Student: The target is dihydroneopterin aldolase from Prochlorococcus: MNYFLNSNAIHIKDINLWAHVGVLESERINGQDFVLDISFWLDLDESSKLDRLDKSIDYCEAIKAVQKLSYEIKCLTIEYFSDQILNLLESLYGQVPICILLKKCSPPIKGFTGSVLIEKKRNFSSLNN

The starting design is an 86-residue minibinder: GEEEKFLKEKEENIKKFKNEEARKKLEKILKLFEKFIETGDDDDYLEFIIEFAQFRDEAERKGDGEAYLKISKKVKKVSYVILFLN

The predicted pose of the binder on its target:
Amino acid sequence: MNYFLNSNAIHIKDINLWAHVGVLESERINGQDFVLDISFWLDLDESSKLDRLDKSIDYCEAIKAVQKLSYEIKCLTIEYFSDQILNLLESLYGQVPICILLKKCSPPIKGFTGSVLIEKKRNFSSLNN
Amino acid sequence: GEEEKFLKEKEENIKKFKNEEARKKLEKILKLFEKFIETGDDDDYLEFIIEFAQFRDEAERKGDGEAYLKISKKVKKVSYVILFLN
């Protein structure tokens, strides 16, 4: 399967998440804002030519599923949170090339006004042969 | 159809899991899937798929990663039929 040679990408940007994730107890009790970007690399040619859903990603389901997961999850680290997001996306769409960018918008660090972002990728190495 | 085939094969797929605790947890998760099969409701699907996706790490830790992958492919096929073809 030649994902990179003949594949197109779908990018879902700026998914707003509220999640109870962080090493501080207050973060897990109160929750905080995250922003998620998801990218899939898929063979879209047949679905776009035939207007068929069986060959395409339903991004509405991805957004709904991730928002529900984020509302329900309670954990210590954005690394674990990002892995659960990736597990969910693979359950929805299979082991296709996926990249996510998960941003903790306002981490509660004294004197810090920026954000923390993790980038994670799956299923890219299976395409190099 | 595909729903009936999955339900007929359910116990066989559960037996592929070697760990007893993992099998029991999968049985509970698959009850959520059976509800989704019955209702066709997006909310029931979301309840199921979140629990099923979170179960992956436990299955892998307990040596049942291959069994998880096999049933996940069947789950995806049935889910697609219900969500997009019905």
């Amino acid at each position: 399967m030649n994902y990179f040679l003949n594949s197109n990408a779908i990018h879902i940007k700026d998914i707003n998440l509220w999640a109870h994730v962080g090493v501080l107890e207050s973060e897990r009790i109160n929750g905080q804002d995250f922003v998620l970007d998801i990218s899939f690399w898929l063979d879209l040619d047949e679905s776009s030519k035939l207007d068929r859903l069986d060959k395409s990603i339903d991004y509405c389901e991805a957004i709904k599923a991730v928002q529900k997961l984020s509302y329900e999850i309670k954990c210590l680290t954005i690394e674990y949170f990002s892995d659960q997001i990736l597990n969910l996306l693979e359950s929805l769409y299979g082991q296709v090339p996926i990249c996510i960018l998960l941003k903790k918008c306002s981490p509660p660090i004294k004197g810090f006004t920026g954000s923390v972002l993790i980038e994670k990728k799956r299923n890219f190495s299976s395409l190099n042969n | 159809g595909e729903e009936e085939k999955f339900l007929k094969e359910k116990e066989e797929n559960i037996k592929k899991f070697k760990n007893e605790e993992a099998r029991k947890k999968l049985e509970k998760i698959l009850k959520l899937f059976e509800k989704f099969i019955e209702t066709g409701d997006d909310d029931d699907y979301l309840e199921f798929i979140i629990e099923f996706a979170q179960f992956r790490d436990e299955a892998e830790r307990k040596g049942d990663g291959e069994a998880y992958l096999k049933i996940s492919k069947k789950v995806k096929k049935v889910s697609y039929v219900i969500l997009f073809l019905n």

Where do they meet?

Tutor: The binder's third and fourth helices lie against a largely helical patch of the target. It includes nonpolar Leu69, Leu88 and Leu92, charged Glu61, Lys64, Lys68 and Glu90, and a loop carrying Leu53, Asp54 and Asp58. All structures and outcomes here are computed, with binding judged from models of the complex rather than measured.

Student: The binder's Lys76, in helix 4, rests against target Tyr93 and hydrogen-bonds to its backbone. What does K76R do?

Tutor: It ranks much higher and becomes the working design. Arg76 hydrogen-bonds to the backbone of target Glu90 and lies along Ser91, Leu92, Tyr93 and Gly94. Its broad guanidinium group probably suits this helix end, where backbone carbonyls tend to be exposed.

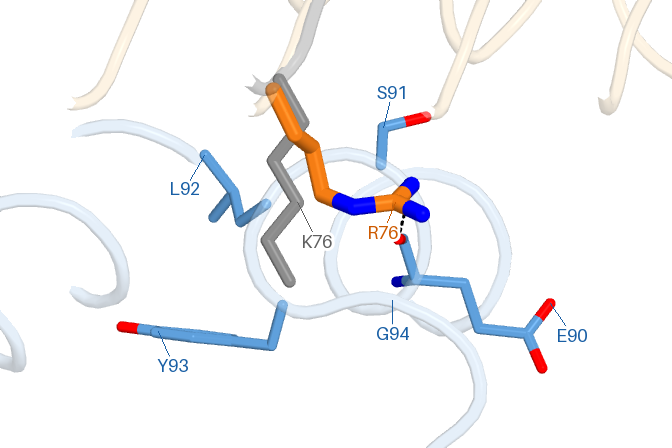
K76R beside target Glu90 through Gly94, with the old side chain gray, the new one orange and target residues blue. The close-ups each come from a single predicted structure, whose polar contacts are dashed; a bond that most other predictions lack is treated as absent in the text.

Student: What about L46F/R56E/R76H/F84L? Besides Arg76, it replaces Leu46, which touches target Lys64, Ala65 and Lys68; Arg56, salt-bridged to target Glu90; and Phe84, against target Leu53 and Ile57.

Tutor: Predicted affinity is far lower, and no reliable complex emerges. Glu56 might repel Glu90, and histidine may lack arginine's reach, but the mutations' effects cannot be separated.

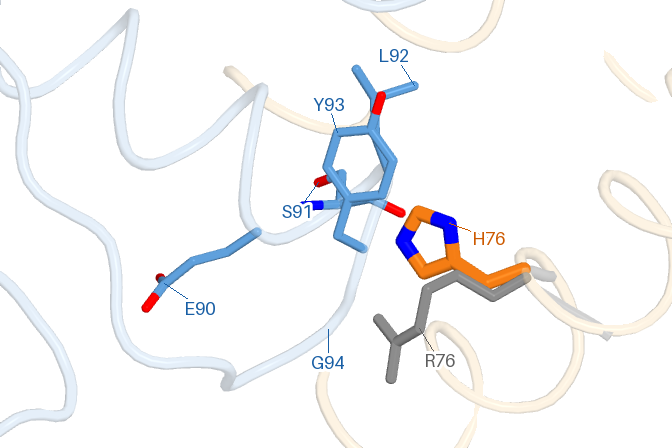
R76H, overlaid on the earlier pose, with target Glu90 through Gly94.

Student: And R56Q alone? The binder's Arg56, in helix 3, pairs with target Glu90 but also sits near the like-charged Arg122.

Tutor: This variant ranks much lower. Gln56 only grazes target Asn87 and Glu90, and the binder's Tyr80 loses contact with target Leu53. The salt bridge seems to outweigh any repulsion from Arg122.

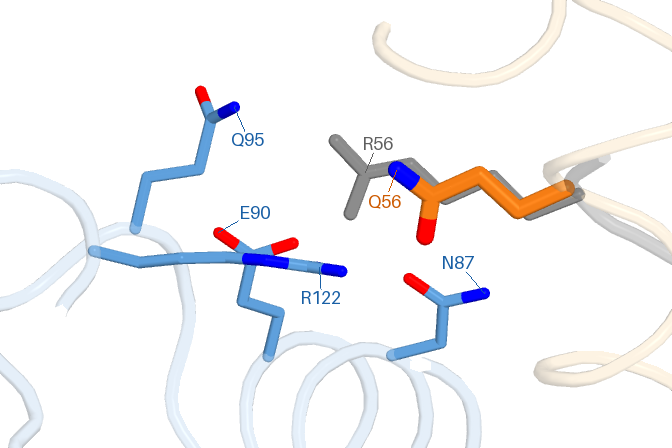
R56Q with target Asn87, Glu90, Gln95 and Arg122.

Student: The binder's Phe52, also in helix 3, just brushes target Ser91. How does F52Y fare?

Tutor: It ranks far lower, with no dependable placement on the target. So faint a contact doesn't explain that.

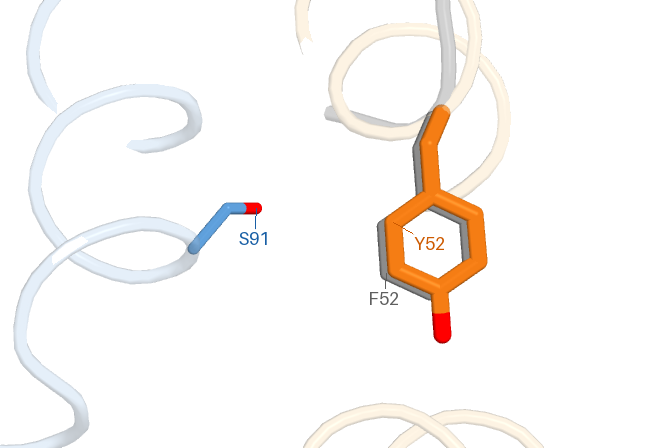
F52Y, overlaid on the earlier pose, with target Ser91.

Student: A turn away from Arg56, the binder's Ala53 sits against target Asn87 and Leu88. What happens with A53Q?

Tutor: Predicted affinity drops sharply, and the binder's position becomes uncertain. Alanine probably lets the helices approach closely, leaving too little room for glutamine.

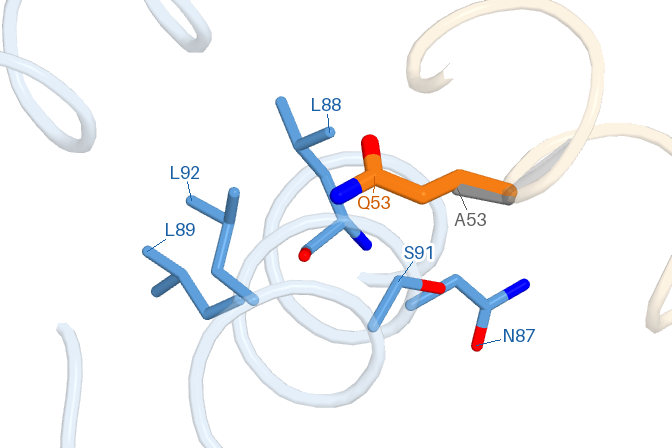
A53Q, overlaid on the earlier pose, with target Asn87, Leu88, Leu89, Ser91 and Leu92.

Student: D42G/L46F/I49V/I50P runs along helix 3. Asp42 pairs with target Lys64, Leu46 touches Lys64, Ala65 and Lys68, Ile49 meets Leu88, Ser91 and Leu92, and Ile50 meets Lys68 and Leu69. How does it rank?

Tutor: Far lower, without a credible bound arrangement. Proline and glycine may destabilize the helix while the nonpolar face is reshaped, though no single mutation can be blamed.

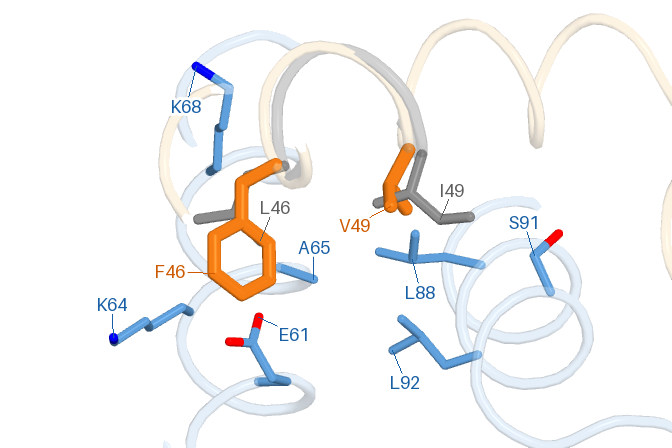
L46F and I49V, overlaid on the earlier pose, with target Glu61, Lys64, Ala65, Lys68, Leu88, Ser91 and Leu92.

Student: In helix 4, the binder's Phe84 leans on target Leu53 and Ile57. What does F84Y give?

Tutor: Higher predicted affinity, so it joins Arg76 in the working design. Tyr84 keeps the contact with Leu53, and now touches and hydrogen-bonds to target Asp58. The likely benefit is a hydroxyl that finds a partner while the ring keeps packing.

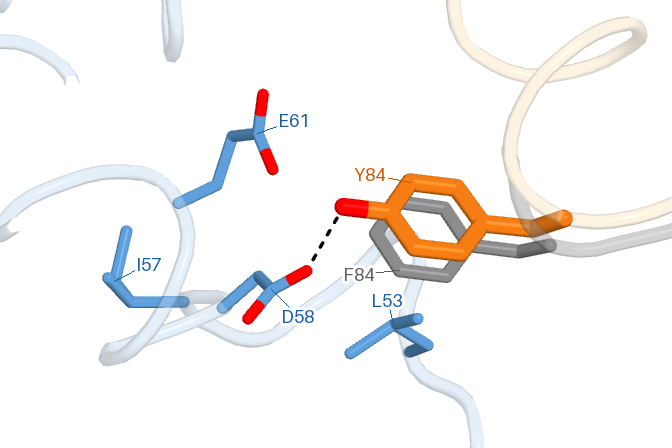
F84Y with target Leu53, Ile57, Asp58 and Glu61.

Student: The binder's Asp42 forms a salt bridge with target Lys64, close to the like-charged Glu61. What about D42Q?

Tutor: That ranks lower. Gln42 still hydrogen-bonds to Lys64, but a neutral amide apparently cannot replace the charge pair, even with any repulsion from Glu61 gone.

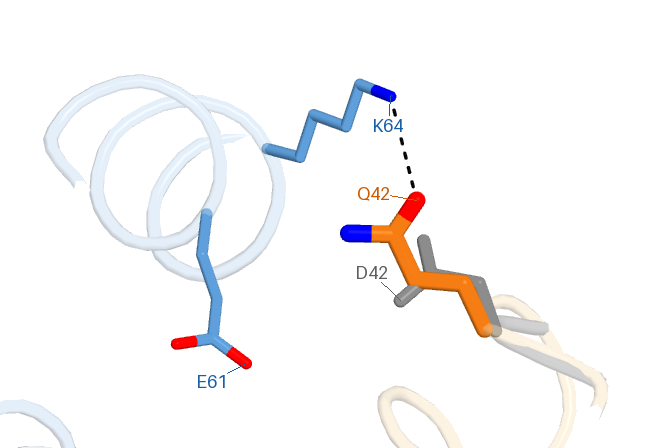
D42Q with target Glu61 and Lys64.

Student: In K10R/E47D/F48A/E51Q, the binder's Glu47 grazes target Lys68, while Lys10 in helix 1 and Phe48 and Glu51 in helix 3 make no lasting target contact. What follows?

Tutor: The variant ranks higher, and all these mutations enter the working design. Asp47 forms a salt bridge with Lys68, near target Glu72, while the other new residues stay off the target. The binder's Ile49 loses contact with target Leu88, and its Tyr68 loses a hydrogen bond to Ser91. The new bridge could contribute, but this variant cannot assign credit.

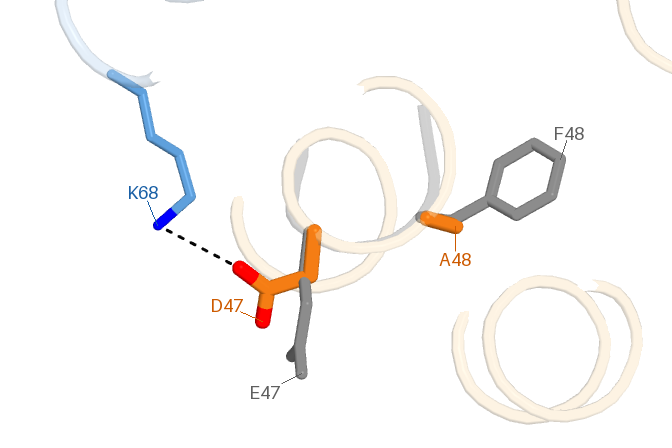
E47D and F48A with target Lys68.

Student: The binder's Arg76 bonds to the backbone of target Glu90 and covers Ser91 through Gly94. What if R76K restores the lysine?

Tutor: Predicted affinity is lower. Lys76 returns to touching Tyr93 and bonding to its backbone. Both carry a positive charge, so arginine's shape and hydrogen bonding probably make the difference.

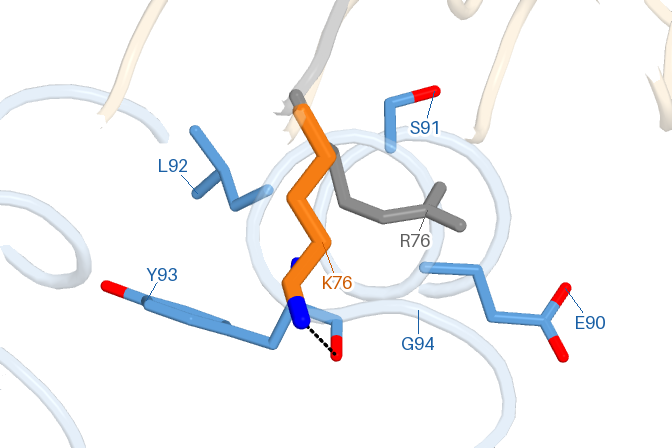
R76K with target Glu90 through Gly94.

Student: The binder's Arg56 now rests on target Asn87 as well as pairing with Glu90. How does R56A do?

Tutor: It ranks lower. Ala56 scarcely reaches Asn87, and the salt bridge is gone. The binder's Tyr68 regains its hydrogen bond to target Ser91, seemingly too little to compensate.

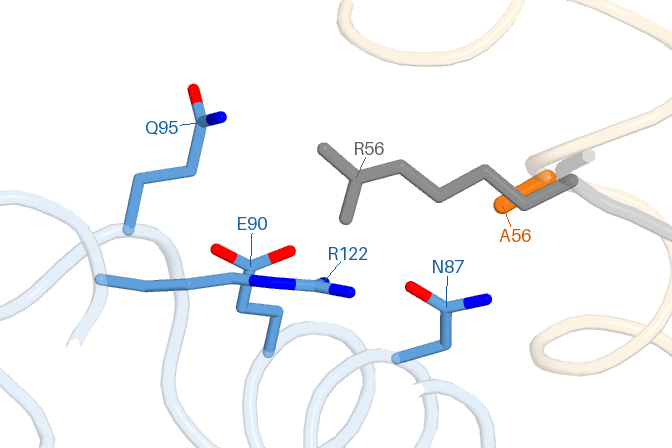
R56A with target Asn87, Glu90, Gln95 and Arg122.

Student: In helix 3, the binder's Tyr45 lies against target Glu61 and Leu92. And with Y45V?

Tutor: Predicted affinity is much lower. Val45 makes no lasting target contact. The binder also loses Asp42's bridge to Lys64, Ile49's contact with Ser91 and Arg76's bond to Glu90, while Asp47 gains packing on target Lys68 and Tyr84 on Glu61. The large ring may set how the whole binder sits.

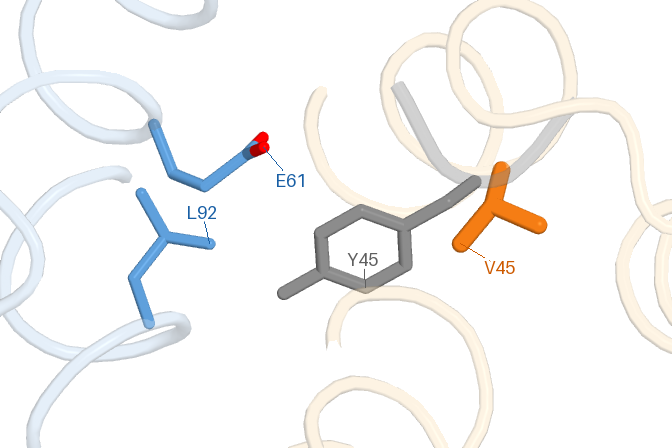
Y45V with target Glu61 and Leu92.

Student: What does R56Q do in the present working design, where Arg56 contacts target Asn87 and Glu90?

Tutor: It ranks lower, though less drastically than before. Gln56 rests against Asn87 but cannot form the salt bridge. Together with the alanine result, this suggests that the charge matters here.

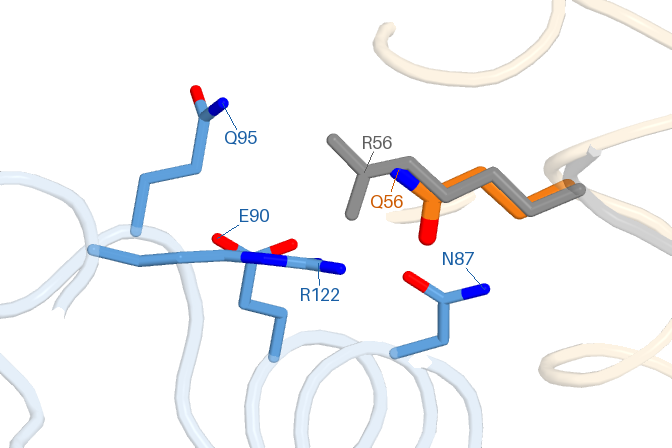
R56Q with target Asn87, Glu90, Gln95 and Arg122.

Student: What about D42N/Y45Q/F52Y/L69A? Asp42 pairs with target Lys64, Tyr45 touches Glu61 and Leu92, Phe52 brushes Ser91, and the binder's Leu69, in helix 4, brushes target Gln95.

Tutor: It ranks far lower and has no trustworthy binding pose. Other replacements at 42 and 45 hurt on their own, as does F52Y, so there may be several causes.

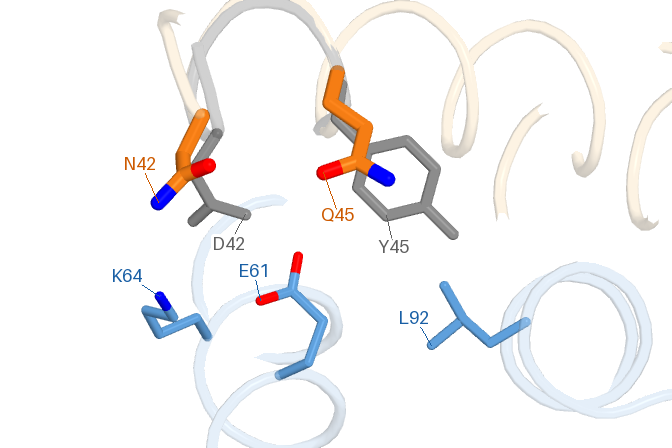
D42N and Y45Q, overlaid on the earlier pose, with target Glu61, Lys64 and Leu92.

Student: D42Q/Q54M/D57S/Y68Q also replaces the partner of target Lys64. The binder's Gln54 touches target Leu69, Asp57 hydrogen-bonds to Gln84 and Asn87, and Tyr68 grazes Ser91. How does it compare?

Tutor: Predicted affinity is much lower, with no clear docking position. Serine may be too short to keep Asp57's hydrogen bonds, but that mutation isn't isolated, and D42Q already carries a cost.

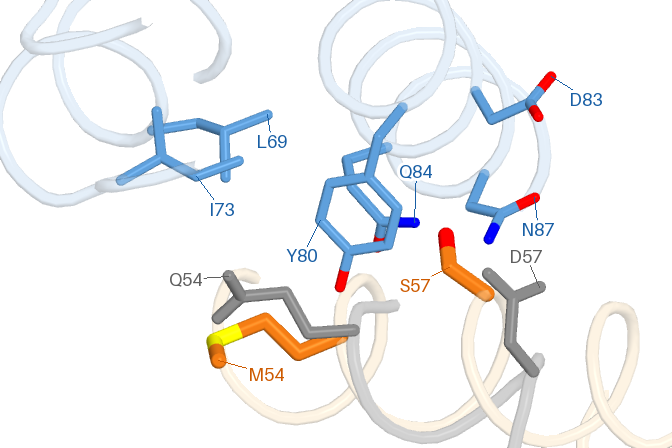
D57S and Q54M, overlaid on the earlier pose, with target Leu69, Ile73, Tyr80, Asp83, Gln84 and Asn87.

Student: The binder's Ala53 still sits against target Asn87 and Leu88. What does A53Q do in this background?

Tutor: Again it ranks far lower, and the complex cannot be modelled reliably. Crowding remains the likely reason.

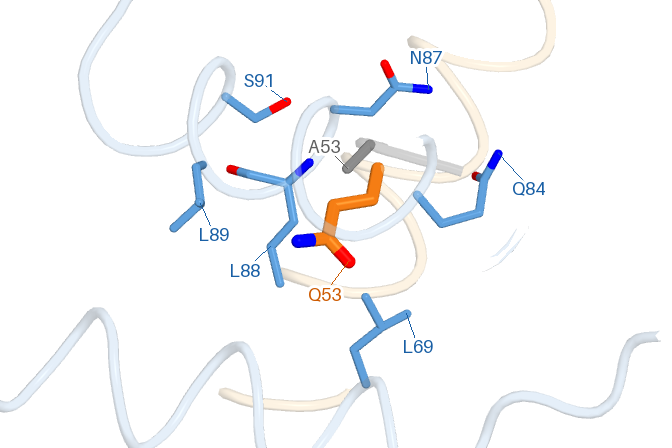
A53Q, overlaid on the earlier pose, with target Leu69, Gln84, Asn87, Leu88, Leu89 and Ser91.

Student: And Y45I, at the tyrosine that touches target Glu61 and Leu92?

Tutor: It ranks much lower. Ile45 has no persistent target contact, and the binder's Asp42, Ile49 and Arg76 lose the same interactions as with valine, though its Leu83 now meets target Glu61. Being nonpolar seems insufficient without tyrosine's reach.

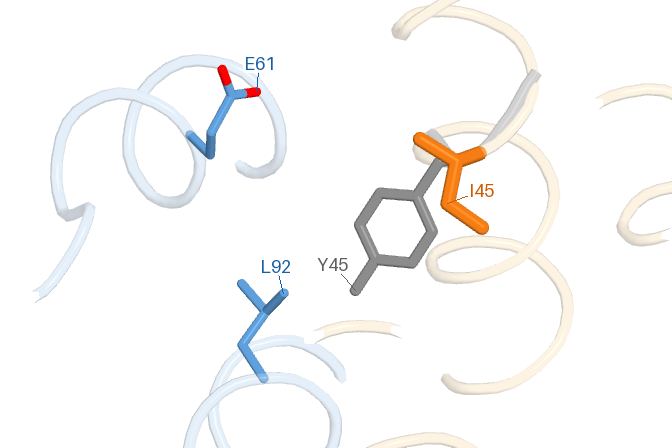
Y45I with target Glu61 and Leu92.

Student: The binder's Asp47 pairs with target Lys68, near Glu72. What does D47S do?

Tutor: Predicted affinity is about the same, and the working design keeps Asp47. Ser47 only brushes Lys68, so that bridge seems to add little, perhaps because nearby Glu72 offsets it. This also casts doubt on it as the source of the earlier gain.

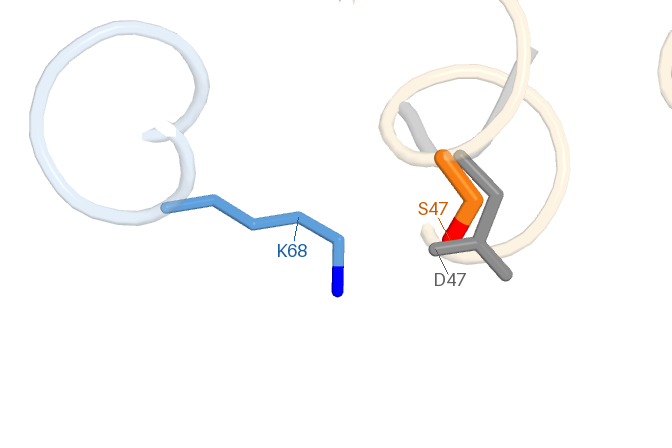
D47S with target Lys68.

Student: Which design is best overall?

Tutor: The one carrying K10R/E47D/F48A/E51Q/K76R/F84Y, which ranks far higher than the start and has a confidently predicted interface: GEEEKFLKEREENIKKFKNEEARKKLEKILKLFEKFIETGDDDDYLDAIIQFAQFRDEAERKGDGEAYLKISKKVRKVSYVILYLN

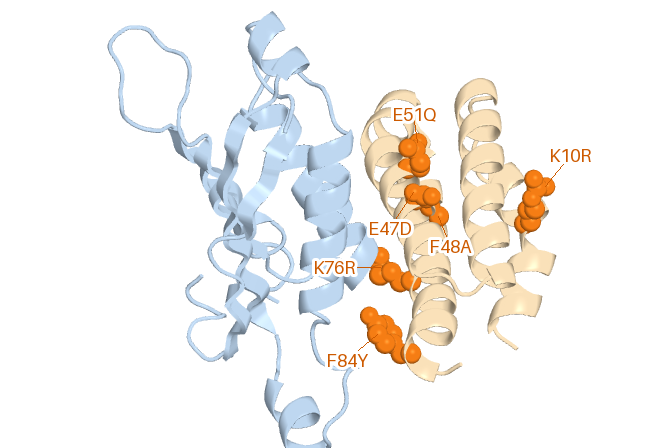
The final complex, with the target pale blue, the binder pale orange and side chains that differ from the start as orange spheres.

Student: So what does this target want from a binder?

Tutor: In helix 3, the predictions favor a large ring, Tyr45, against target Glu61 and Leu92, and a small side chain, Ala53, against Asn87 and Leu88. Between them, Leu46, Ile49 and Ile50 supply nonpolar packing, and further along Asp57 supplies hydrogen bonds, although these are changed only in groups. Charges are favored at Asp42, facing target Lys64, and Arg56, facing Glu90, whereas position 47 tolerates serine.

In helix 4, they favor Arg76 along the target backbone from Glu90 to Gly94, and Tyr84 bonding to target Asp58, with the binder's Tyr80 also contacting that loop at Asp54. They disfavor neutralizing 42 or 56, shrinking 45, enlarging 53, and putting lysine at 76 or tyrosine at 52.